# Mutating a minibinder against an Aquimarina hydrolase

The target is a HAD family hydrolase from Aquimarina, or possibly one domain of it: MKKNKLYAIADLDGAFIKKIRVNSHSEVQKYIDKMHLKGISLSAWELSTSKRRLSKKLLSELESLISNNSHKLNKTDLLAFKKLLDKLKKYPAADGMIVVNQYFDTFLRELIPSKIWVAMGGTINK

The starting design is an 86-residue minibinder: DFEWVDVRVPAEIYLSRRDRLPSARPLGSERDEDGDPVFVVRVRLPRSIVRRFPFLFASDRPTASVDKDGSLTISTERGYMRLRLQ

Backbone model:
């Protein structure tokens, strides 16, 4: 049986733990419920399985956006964007959501251009 | 440090386990996408949880359930979380 869904697992402080491949959403629910019985609280979200990388044009747009907004961003926010940029340079765009879900609050998410958000597999609600 | 979140709770669960949701405020009832009855319930959740996991809490009123041990499950089409209320 092929496992065709991909989920990111994180703790409730937002720290990413691992990806898991499963056949269904219910398999992820069972995994989290089992860990709960062991006293470990987790969350999960589905990742896109697309292997497409973000285009060089969109990467450049992200770099420019970071530079143009650097005066509005503190050190922590700039580091979060650097982590996102590094992830998107090396990995499929879908993996950017791992960085977003761990390091980006609602303010930082609003700064991500819609084309990049969609490429990462983001939904209408950031 | 808390935020109010609107969740959909299956009617059967809400009616049988509402005493496990002491801060919850029922707002009304509706039917979900499958036609099953749900209550829309406003609950208090830790702000850090709500802000950390907007894919669960930001829109489309997530589905919540309360287990017999008092833990809360939060589910959307693409996400899942299980936590203990304090």
């Amino acid at each position: 049986m092929k496992k065709n869904k991909l989920y990111a697992i994180a703790d409730l402080d937002g720290a990413f733990i691992k990806k898991i491949r499963v056949n269904s959403h219910s398999e992820v629910q069972k995994y989290i419920d089992k860990m709960h019985l062991k006293g470990i609280s987790l969350s999960a979200w589905e990742l896109s399985t697309s292997k497409r990388r973000l285009s060089k044009k969109l990467l450049s747009e992200l770099e420019s956006l970071i530079s143009n907004n650097s005066h509005k961003l503190n050190k922590t926010d700039l580091l979060a964007f650097k982590k996102l940029l590094d992830k998107l340079k090396k990995y499929p765009a879908a993996d950017g959501m791992i960085v977003v879900n761990q390091y980006f609050d609602t303010f930082l998410r609003e700064l991500i251009p819609s084309k990049i958000w969609v490429a990462m597999g983001g939904t209408i609600n950031k | 440090d808390f935020e109010w979140v609107d969740v959909r709770v299956p009617a059967e669960i809400y009616l049988s386990r509402r005493d496990r949701l002491p801060s919850a405020r029922p707002l009304g009832s509706e039917r979900d996408e499958d036609g099953d009855p749900v209550f829309v319930v406003r609950v208090r959740l830790p702000r850090s949880i709500v802000r950390r996991f907007p894919f669960l809490f930001a829109s489309d009123r997530p589905t919540a359930s309360v287990d017999k041990d008092g833990s809360l499950t939060i589910s959307t089409e693409r996400g899942y979380m299980r936590l203990r209320l304090q």

At the site, the binder pairs its backbone with a target strand running from L42 to E46. Its side chains reach a target helix carrying Q29, I32, D33 and H36, a loop spanning L12 to G14, and the helical residues N101 and R109.

All structures and outcomes here are computed predictions, and no binding has been measured. Each candidate is built from and compared with the reference, the best design so far, which is initially the starting design.

## Candidate 1: R78->K/R82->M

Binder R78 shares a backbone hydrogen bond with target E46, while R82 lies against target D33 and H36 and forms a salt bridge with D33. With both replaced, the design is predicted to bind much worse, and the model cannot place it reliably. Losing the charge that pairs with D33 is a plausible cause, though either mutation could contribute.

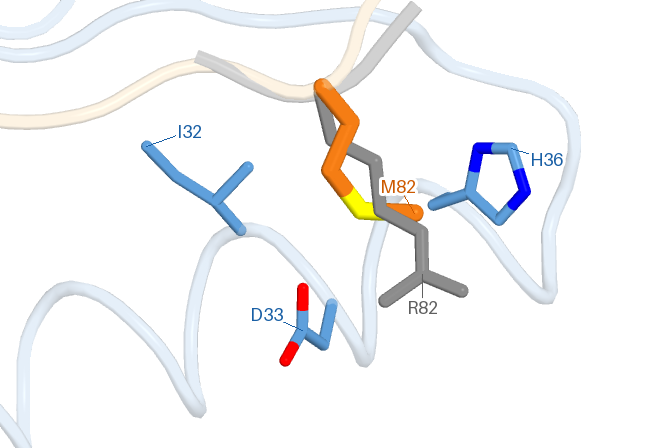
R82->M laid onto the reference pose, with the old side chain in gray, the new one in orange, and target I32, D33 and H36 in blue. Each close-up shows one of several predicted models, with close polar atoms joined by dashes; some don't hold up in repeat predictions, and the text doesn't count them.

## Candidate 2: F53->Y/R78->N

F53, in a binder loop, rests on target L12 and S43, and R78, also in a loop, pairs with the target backbone at E46. This candidate is far less likely to bind, by the model. No dependable complex emerges. Tyrosine's added hydroxyl may crowd the space around position 53, but its effect cannot be separated from that of R78->N.

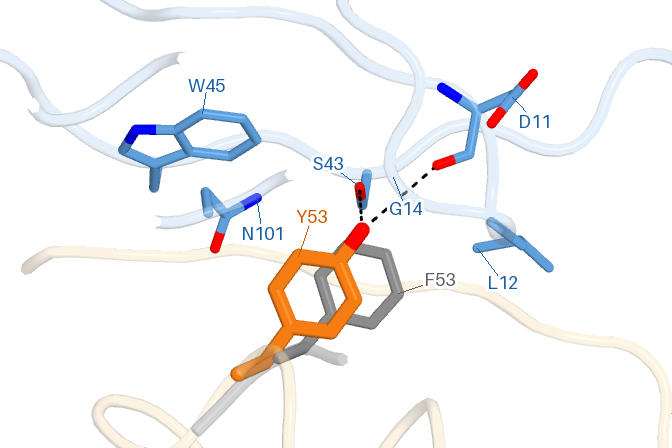
F53->Y among target L12, G14, S43 and W45.

## Candidate 3: Y80->S/R82->H

On the binder's pairing strand, Y80 covers target Q29, I32 and D33, hydrogen-bonds to D33, and pairs its backbone with A44. Nearby R82 supplies the salt bridge to D33. Changing both is expected to hurt badly, and the binding mode becomes uncertain. A small serine and a mostly neutral histidine probably leave little to hold the target helix.

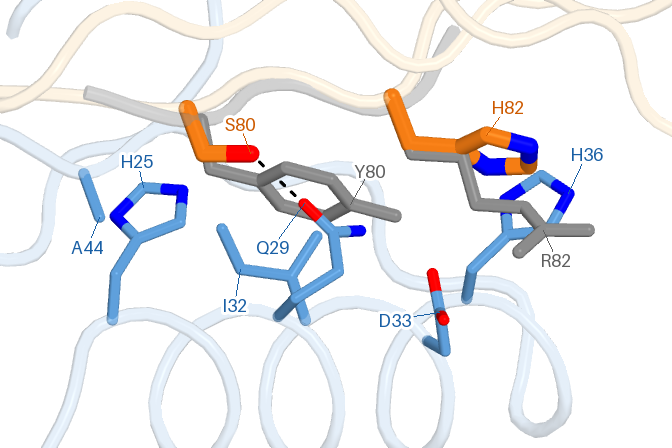
Y80->S/R82->H beside target Q29, I32, D33 and H36.

## Candidate 4: S71->G/R78->A

Binder S71 sits in a strand and only grazes target H36, while R78 makes its backbone bond to target E46. Predicted binding is far worse, with no clear placement. Glycine may loosen the strand. Alanine can still make backbone bonds, so any cost at position 78 would presumably involve the missing arginine side chain.

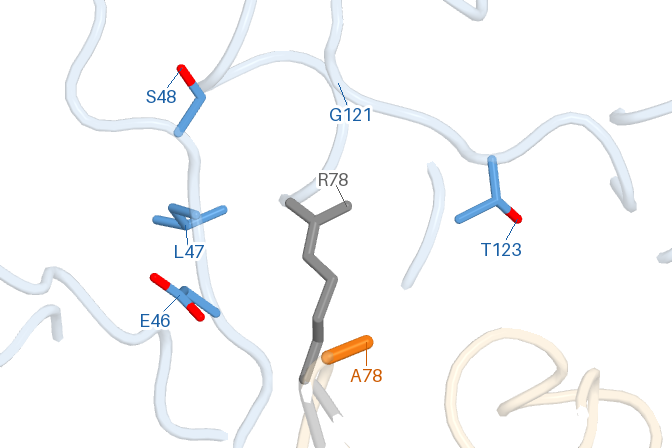
R78->A near target E46, S48 and T123.

## Candidate 5: M81->P

M81 lies in the binder's pairing strand, touching target L12 and S43. By the model, this one mutation makes binding much less likely and leaves the complex undefined. Proline lacks a backbone NH and fits poorly within strands, so it probably distorts this segment as well as removing methionine's packing.

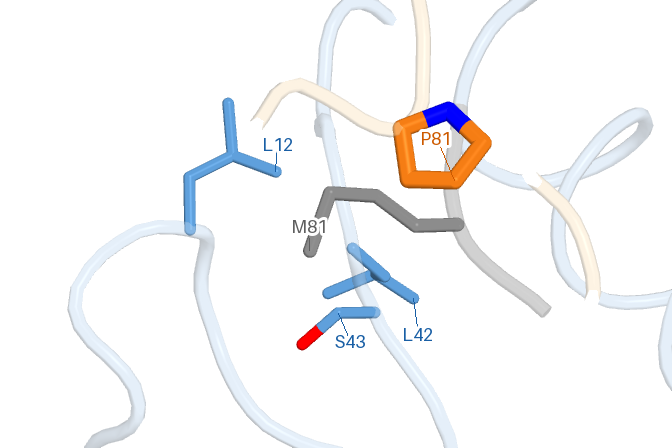
M81->P with target L12, L42 and S43.

## Candidate 6: S71->T

This mutation adds a methyl group to binder S71, which has only a glancing contact with target H36. The design is predicted to bind far worse, and no trustworthy arrangement appears. The contacts do not explain so large an effect, especially as threonine usually suits strands.

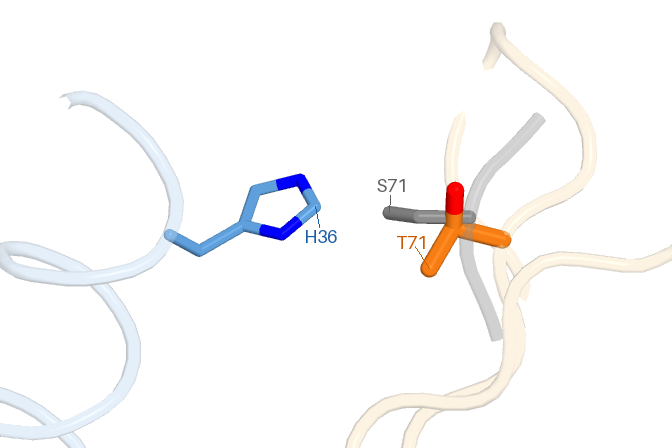
S71->T laid onto the reference pose next to target H36.

## Candidate 7: P54->Q/S75->Y

Binder P54 sits in a helix against target R109, and strand residue S75 brushes target H25 and Q29. The pair is expected to hurt severely. With no reliable complex to inspect, the reasons are guesses: proline may set the local backbone shape, or tyrosine may be too bulky beside the target helix.

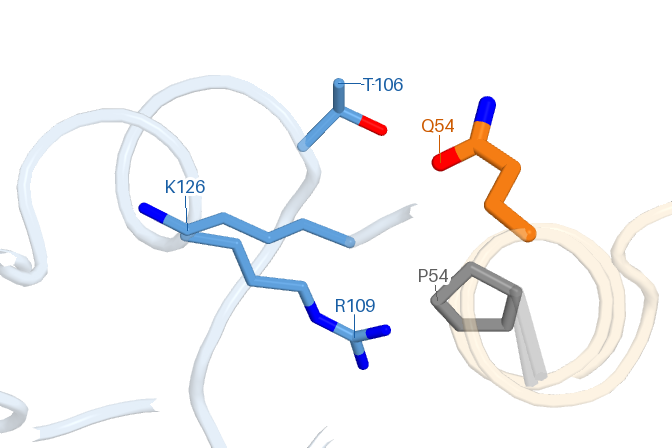
P54->Q near target T106, R109 and K126.

## Candidate 8: R78->F/M81->Q

Binder R78 pairs with the target backbone at E46, and M81 presses against target L12 and S43. The model finds this candidate much less likely to bind and gives it no firm position. Polar glutamine may be a poorer partner for L12 than methionine, although the ring at position 78 could also be responsible.

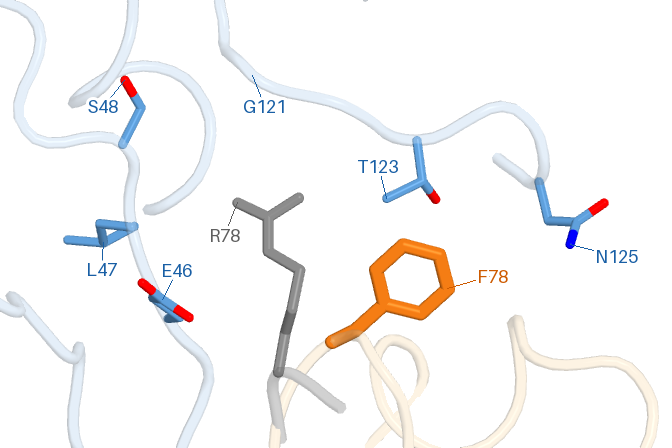
R78->F laid onto the reference pose near target E46, G121, T123 and N125.

## Candidate 9: R78->Y/Y80->H

Both binder residues make backbone bonds to the target strand, R78 at E46 and Y80 at A44, and Y80 also lies across target Q29, I32 and D33. The prediction is for much worse binding, without a settled interface. Histidine's smaller ring may fail to cover I32 and reach D33 together, but the accompanying mutation clouds that reading.

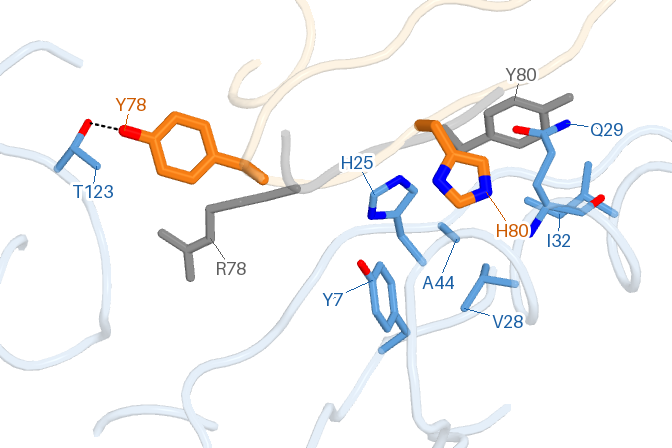
R78->Y/Y80->H with target H25, Q29, I32, A44 and T123.

## Candidate 10: A58->R

A58 is in a binder helix and has no lasting contact with the target. With arginine there, the design is predicted to bind better and becomes the reference.

R58 hydrogen-bonds to the backbone of K126, the last residue of the target sequence, and binder F53 gains packing against target G14. The long side chain probably bridges a gap that alanine cannot, adding an attachment point without replacing an existing one.

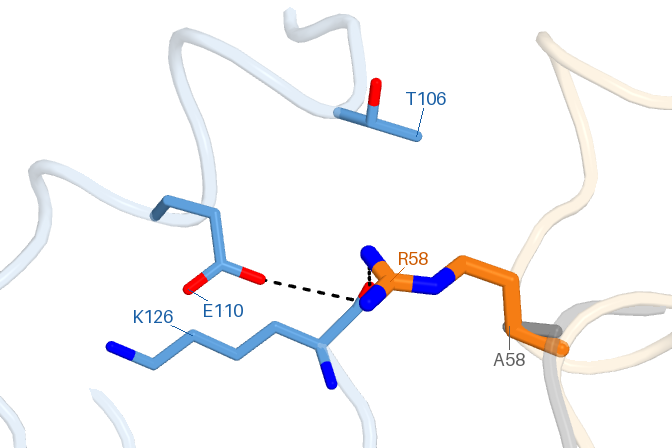
A58->R with target T106, E110 and K126.

## Candidate 11: D69->E/Y80->I

Binder loop residue D69 hydrogen-bonds to target H36, while Y80 rests on the same helix and bonds to D33. Against the new reference, these mutations are expected to hurt greatly. The model offers no convincing complex. Isoleucine is hydrophobic but lacks tyrosine's flat ring and hydroxyl, a likely cost to which D69->E may add.

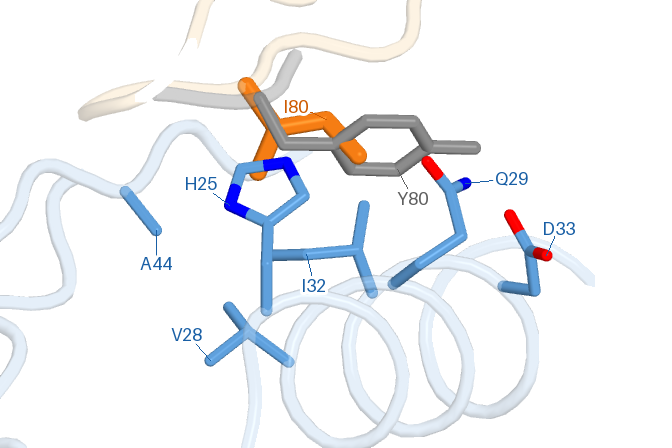
Y80->I beside target Q29, I32, D33 and A44.

## Candidate 12: Y80->S/R82->L

Binder Y80 and R82 both engage target D33 and its helix, and in this reference R82 also pairs its backbone with target L42. Binding becomes far less likely, by the model, and the binder's position is unresolved. Leucine could offer some packing, but it cannot form a salt bridge and probably cannot make up for the missing ring.

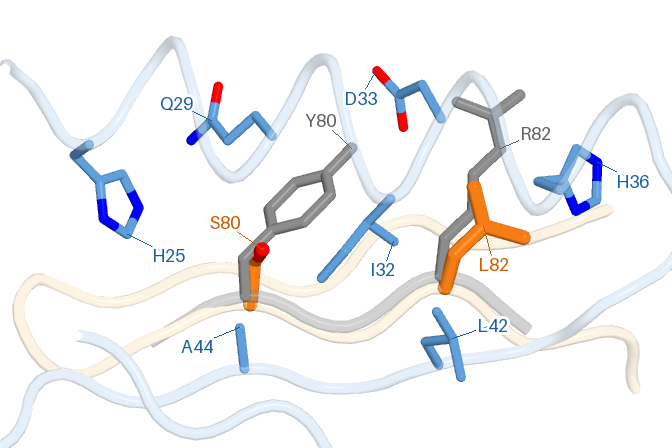
Y80->S/R82->L laid onto the reference pose with target I32, D33, H36 and L42.

## Candidate 13: G79->L/Y80->N

Binder G79 lightly touches target H25, A44 and W45, just ahead of Y80 and its contacts with target Q29, I32 and D33. This candidate is predicted to bind much worse, and its contacts cannot be read with confidence. Leucine may crowd the strand pairing, while asparagine would cover less of the helix.

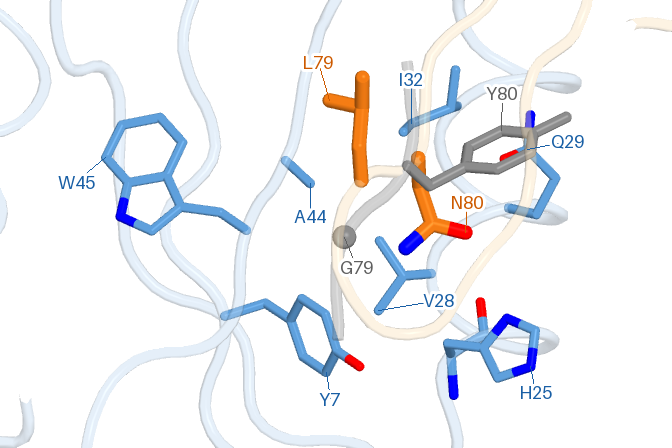
G79->L/Y80->N among target H25, Q29, I32, A44 and W45.

## Candidate 14: F55->L/R58->S

Binder F55 leans on target W45 and N101, and R58, in the same helix, bonds to the backbone of target K126. Predicted binding is about the same, so the reference keeps F55 and R58.

L55 retains the contact with W45 but loses N101, and S58 hydrogen-bonds to target T123. Binder R52 now packs against N101 and bonds to its backbone, while the backbone of binder R51 bonds to target R109. These gains may roughly offset the losses.

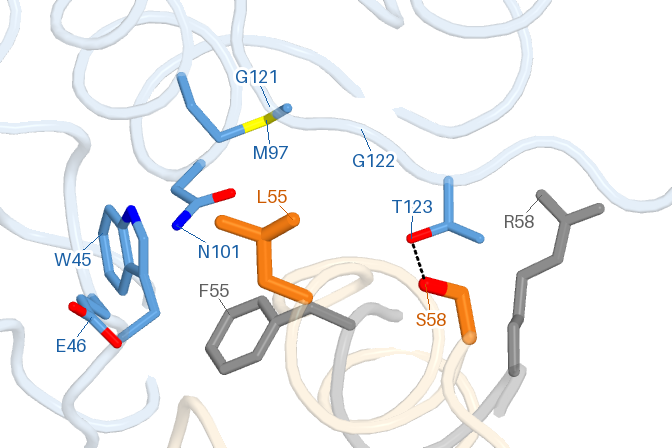
F55->L/R58->S near target W45, N101 and T123.

## Candidate 15: Y80->N

Here binder Y80 changes alone. It packs against target Q29, I32 and D33, with hydrogen bonds to D33 and the A44 backbone. The mutation is expected to hurt badly, leaving no well-defined complex. Since asparagine could make the same backbone bond, the result points to the tyrosine side chain, in keeping with the other replacements at this position.

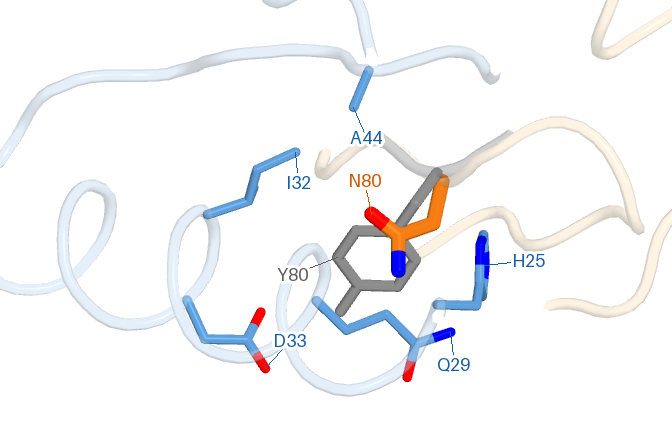
Y80->N laid onto the reference pose beside target Q29, I32, D33 and A44.

## Candidate 16: F53->N/F55->H

Binder F53 touches target L12, G14 and S43, and F55 touches target W45 and N101. With both made polar, the design is more likely to bind, by the model, and takes over as the reference, carrying R58 with it.

N53 hydrogen-bonds to the L12 backbone and to S43. H55 also bonds to S43 and keeps a ring against W45. Elsewhere, binder R78 gains a salt bridge with target E46, and binder L83 meets L12. In exchange, binder R52 loses its bond to the target's D13 backbone and its packing with G14, and binder D69 lets go of target H36.

This patch seems to reward partners for its polar groups, which phenylalanine cannot provide. The credit belongs to the pair, since neither mutation is tested alone.

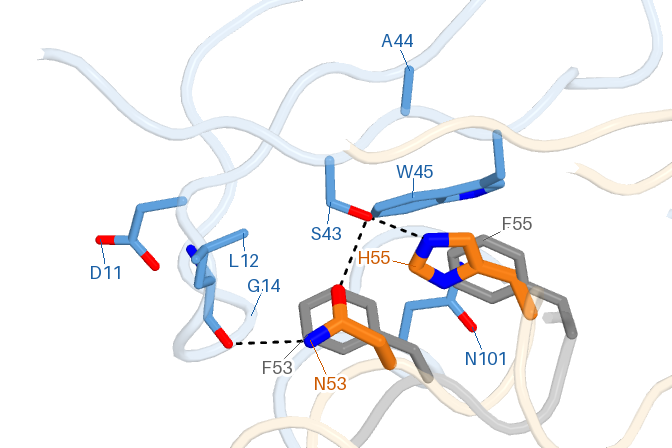
F53->N/F55->H among target L12, G14, S43, W45 and N101.

## Candidate 17: D69->Q/R84->P

Binder D69 now has no persistent target contact, while R84 lies against target H36 and bonds to its backbone. Both sit in loops. The candidate is predicted to bind better, and both mutations join the reference.

Q69 makes no stable contact either, and P84 only skims target L12, H36 and S41. The backbone of binder T76 gains a bond to target H25, while binder L83 loses its packing with L12. These contacts do not clearly explain the gain. Proline might stiffen the loop after the pairing strand, or removing the charge at position 69 might help.

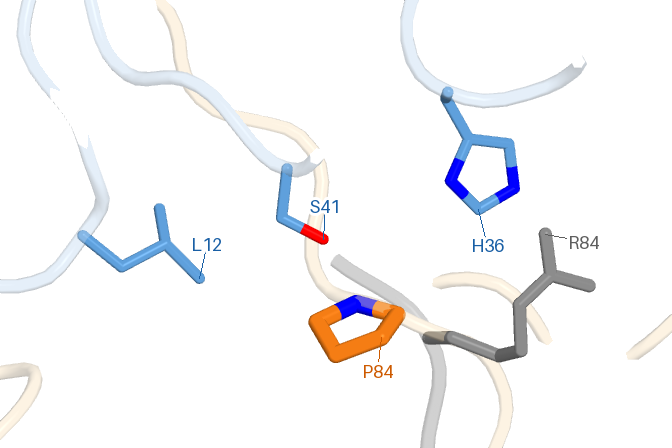
R84->P near target L12, H36 and S41.

## The final design

Candidate 17 is the best overall. It carries F53->N/F55->H/A58->R/D69->Q/R84->P, has a confidently modelled interface, and is predicted to bind far better than the starting design.

Its sequence is: DFEWVDVRVPAEIYLSRRDRLPSARPLGSERDEDGDPVFVVRVRLPRSIVRRNPHLFRSDRPTASVDKQGSLTISTERGYMRLPLQ

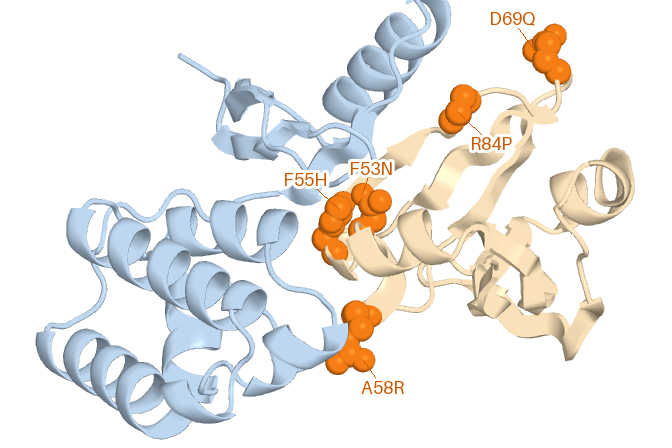
The final complex, with the target in pale blue, the binder in pale orange, and side chains that differ from the start as orange spheres.

## What this target wants from a binder

The predictions favor an intact segment from binder R78 to R82, paired with the target backbone at A44 and E46. Tyrosine at 80 has the strongest support, offering a broad ring to target Q29 and I32 and a hydrogen bond to D33. Methionine at 81 gives target L12 a flexible, hydrophobic partner. Arginines at 78 and 82 match the charges of target E46 and D33, although neither is mutated alone.

Around target S43, the model prefers hydrogen-bonding side chains at binder positions 53 and 55, with the latter still packing against target W45. At binder position 58 it favors a long, positive side chain over alanine. In the final design, R58 lies against target T106 and K126, bonds to the K126 backbone, and forms a salt bridge with E110.

The predictions argue against replacing binder Y80, putting proline at 81, or swapping S71 for threonine, and more tentatively against P54->Q/S75->Y. Small polar residues appear to suit 71 and 75, whose serines end up bonded to target H36 and Q29. Proline depends on its setting: it is strongly disfavored within the pairing strand but accepted in the loop at 84.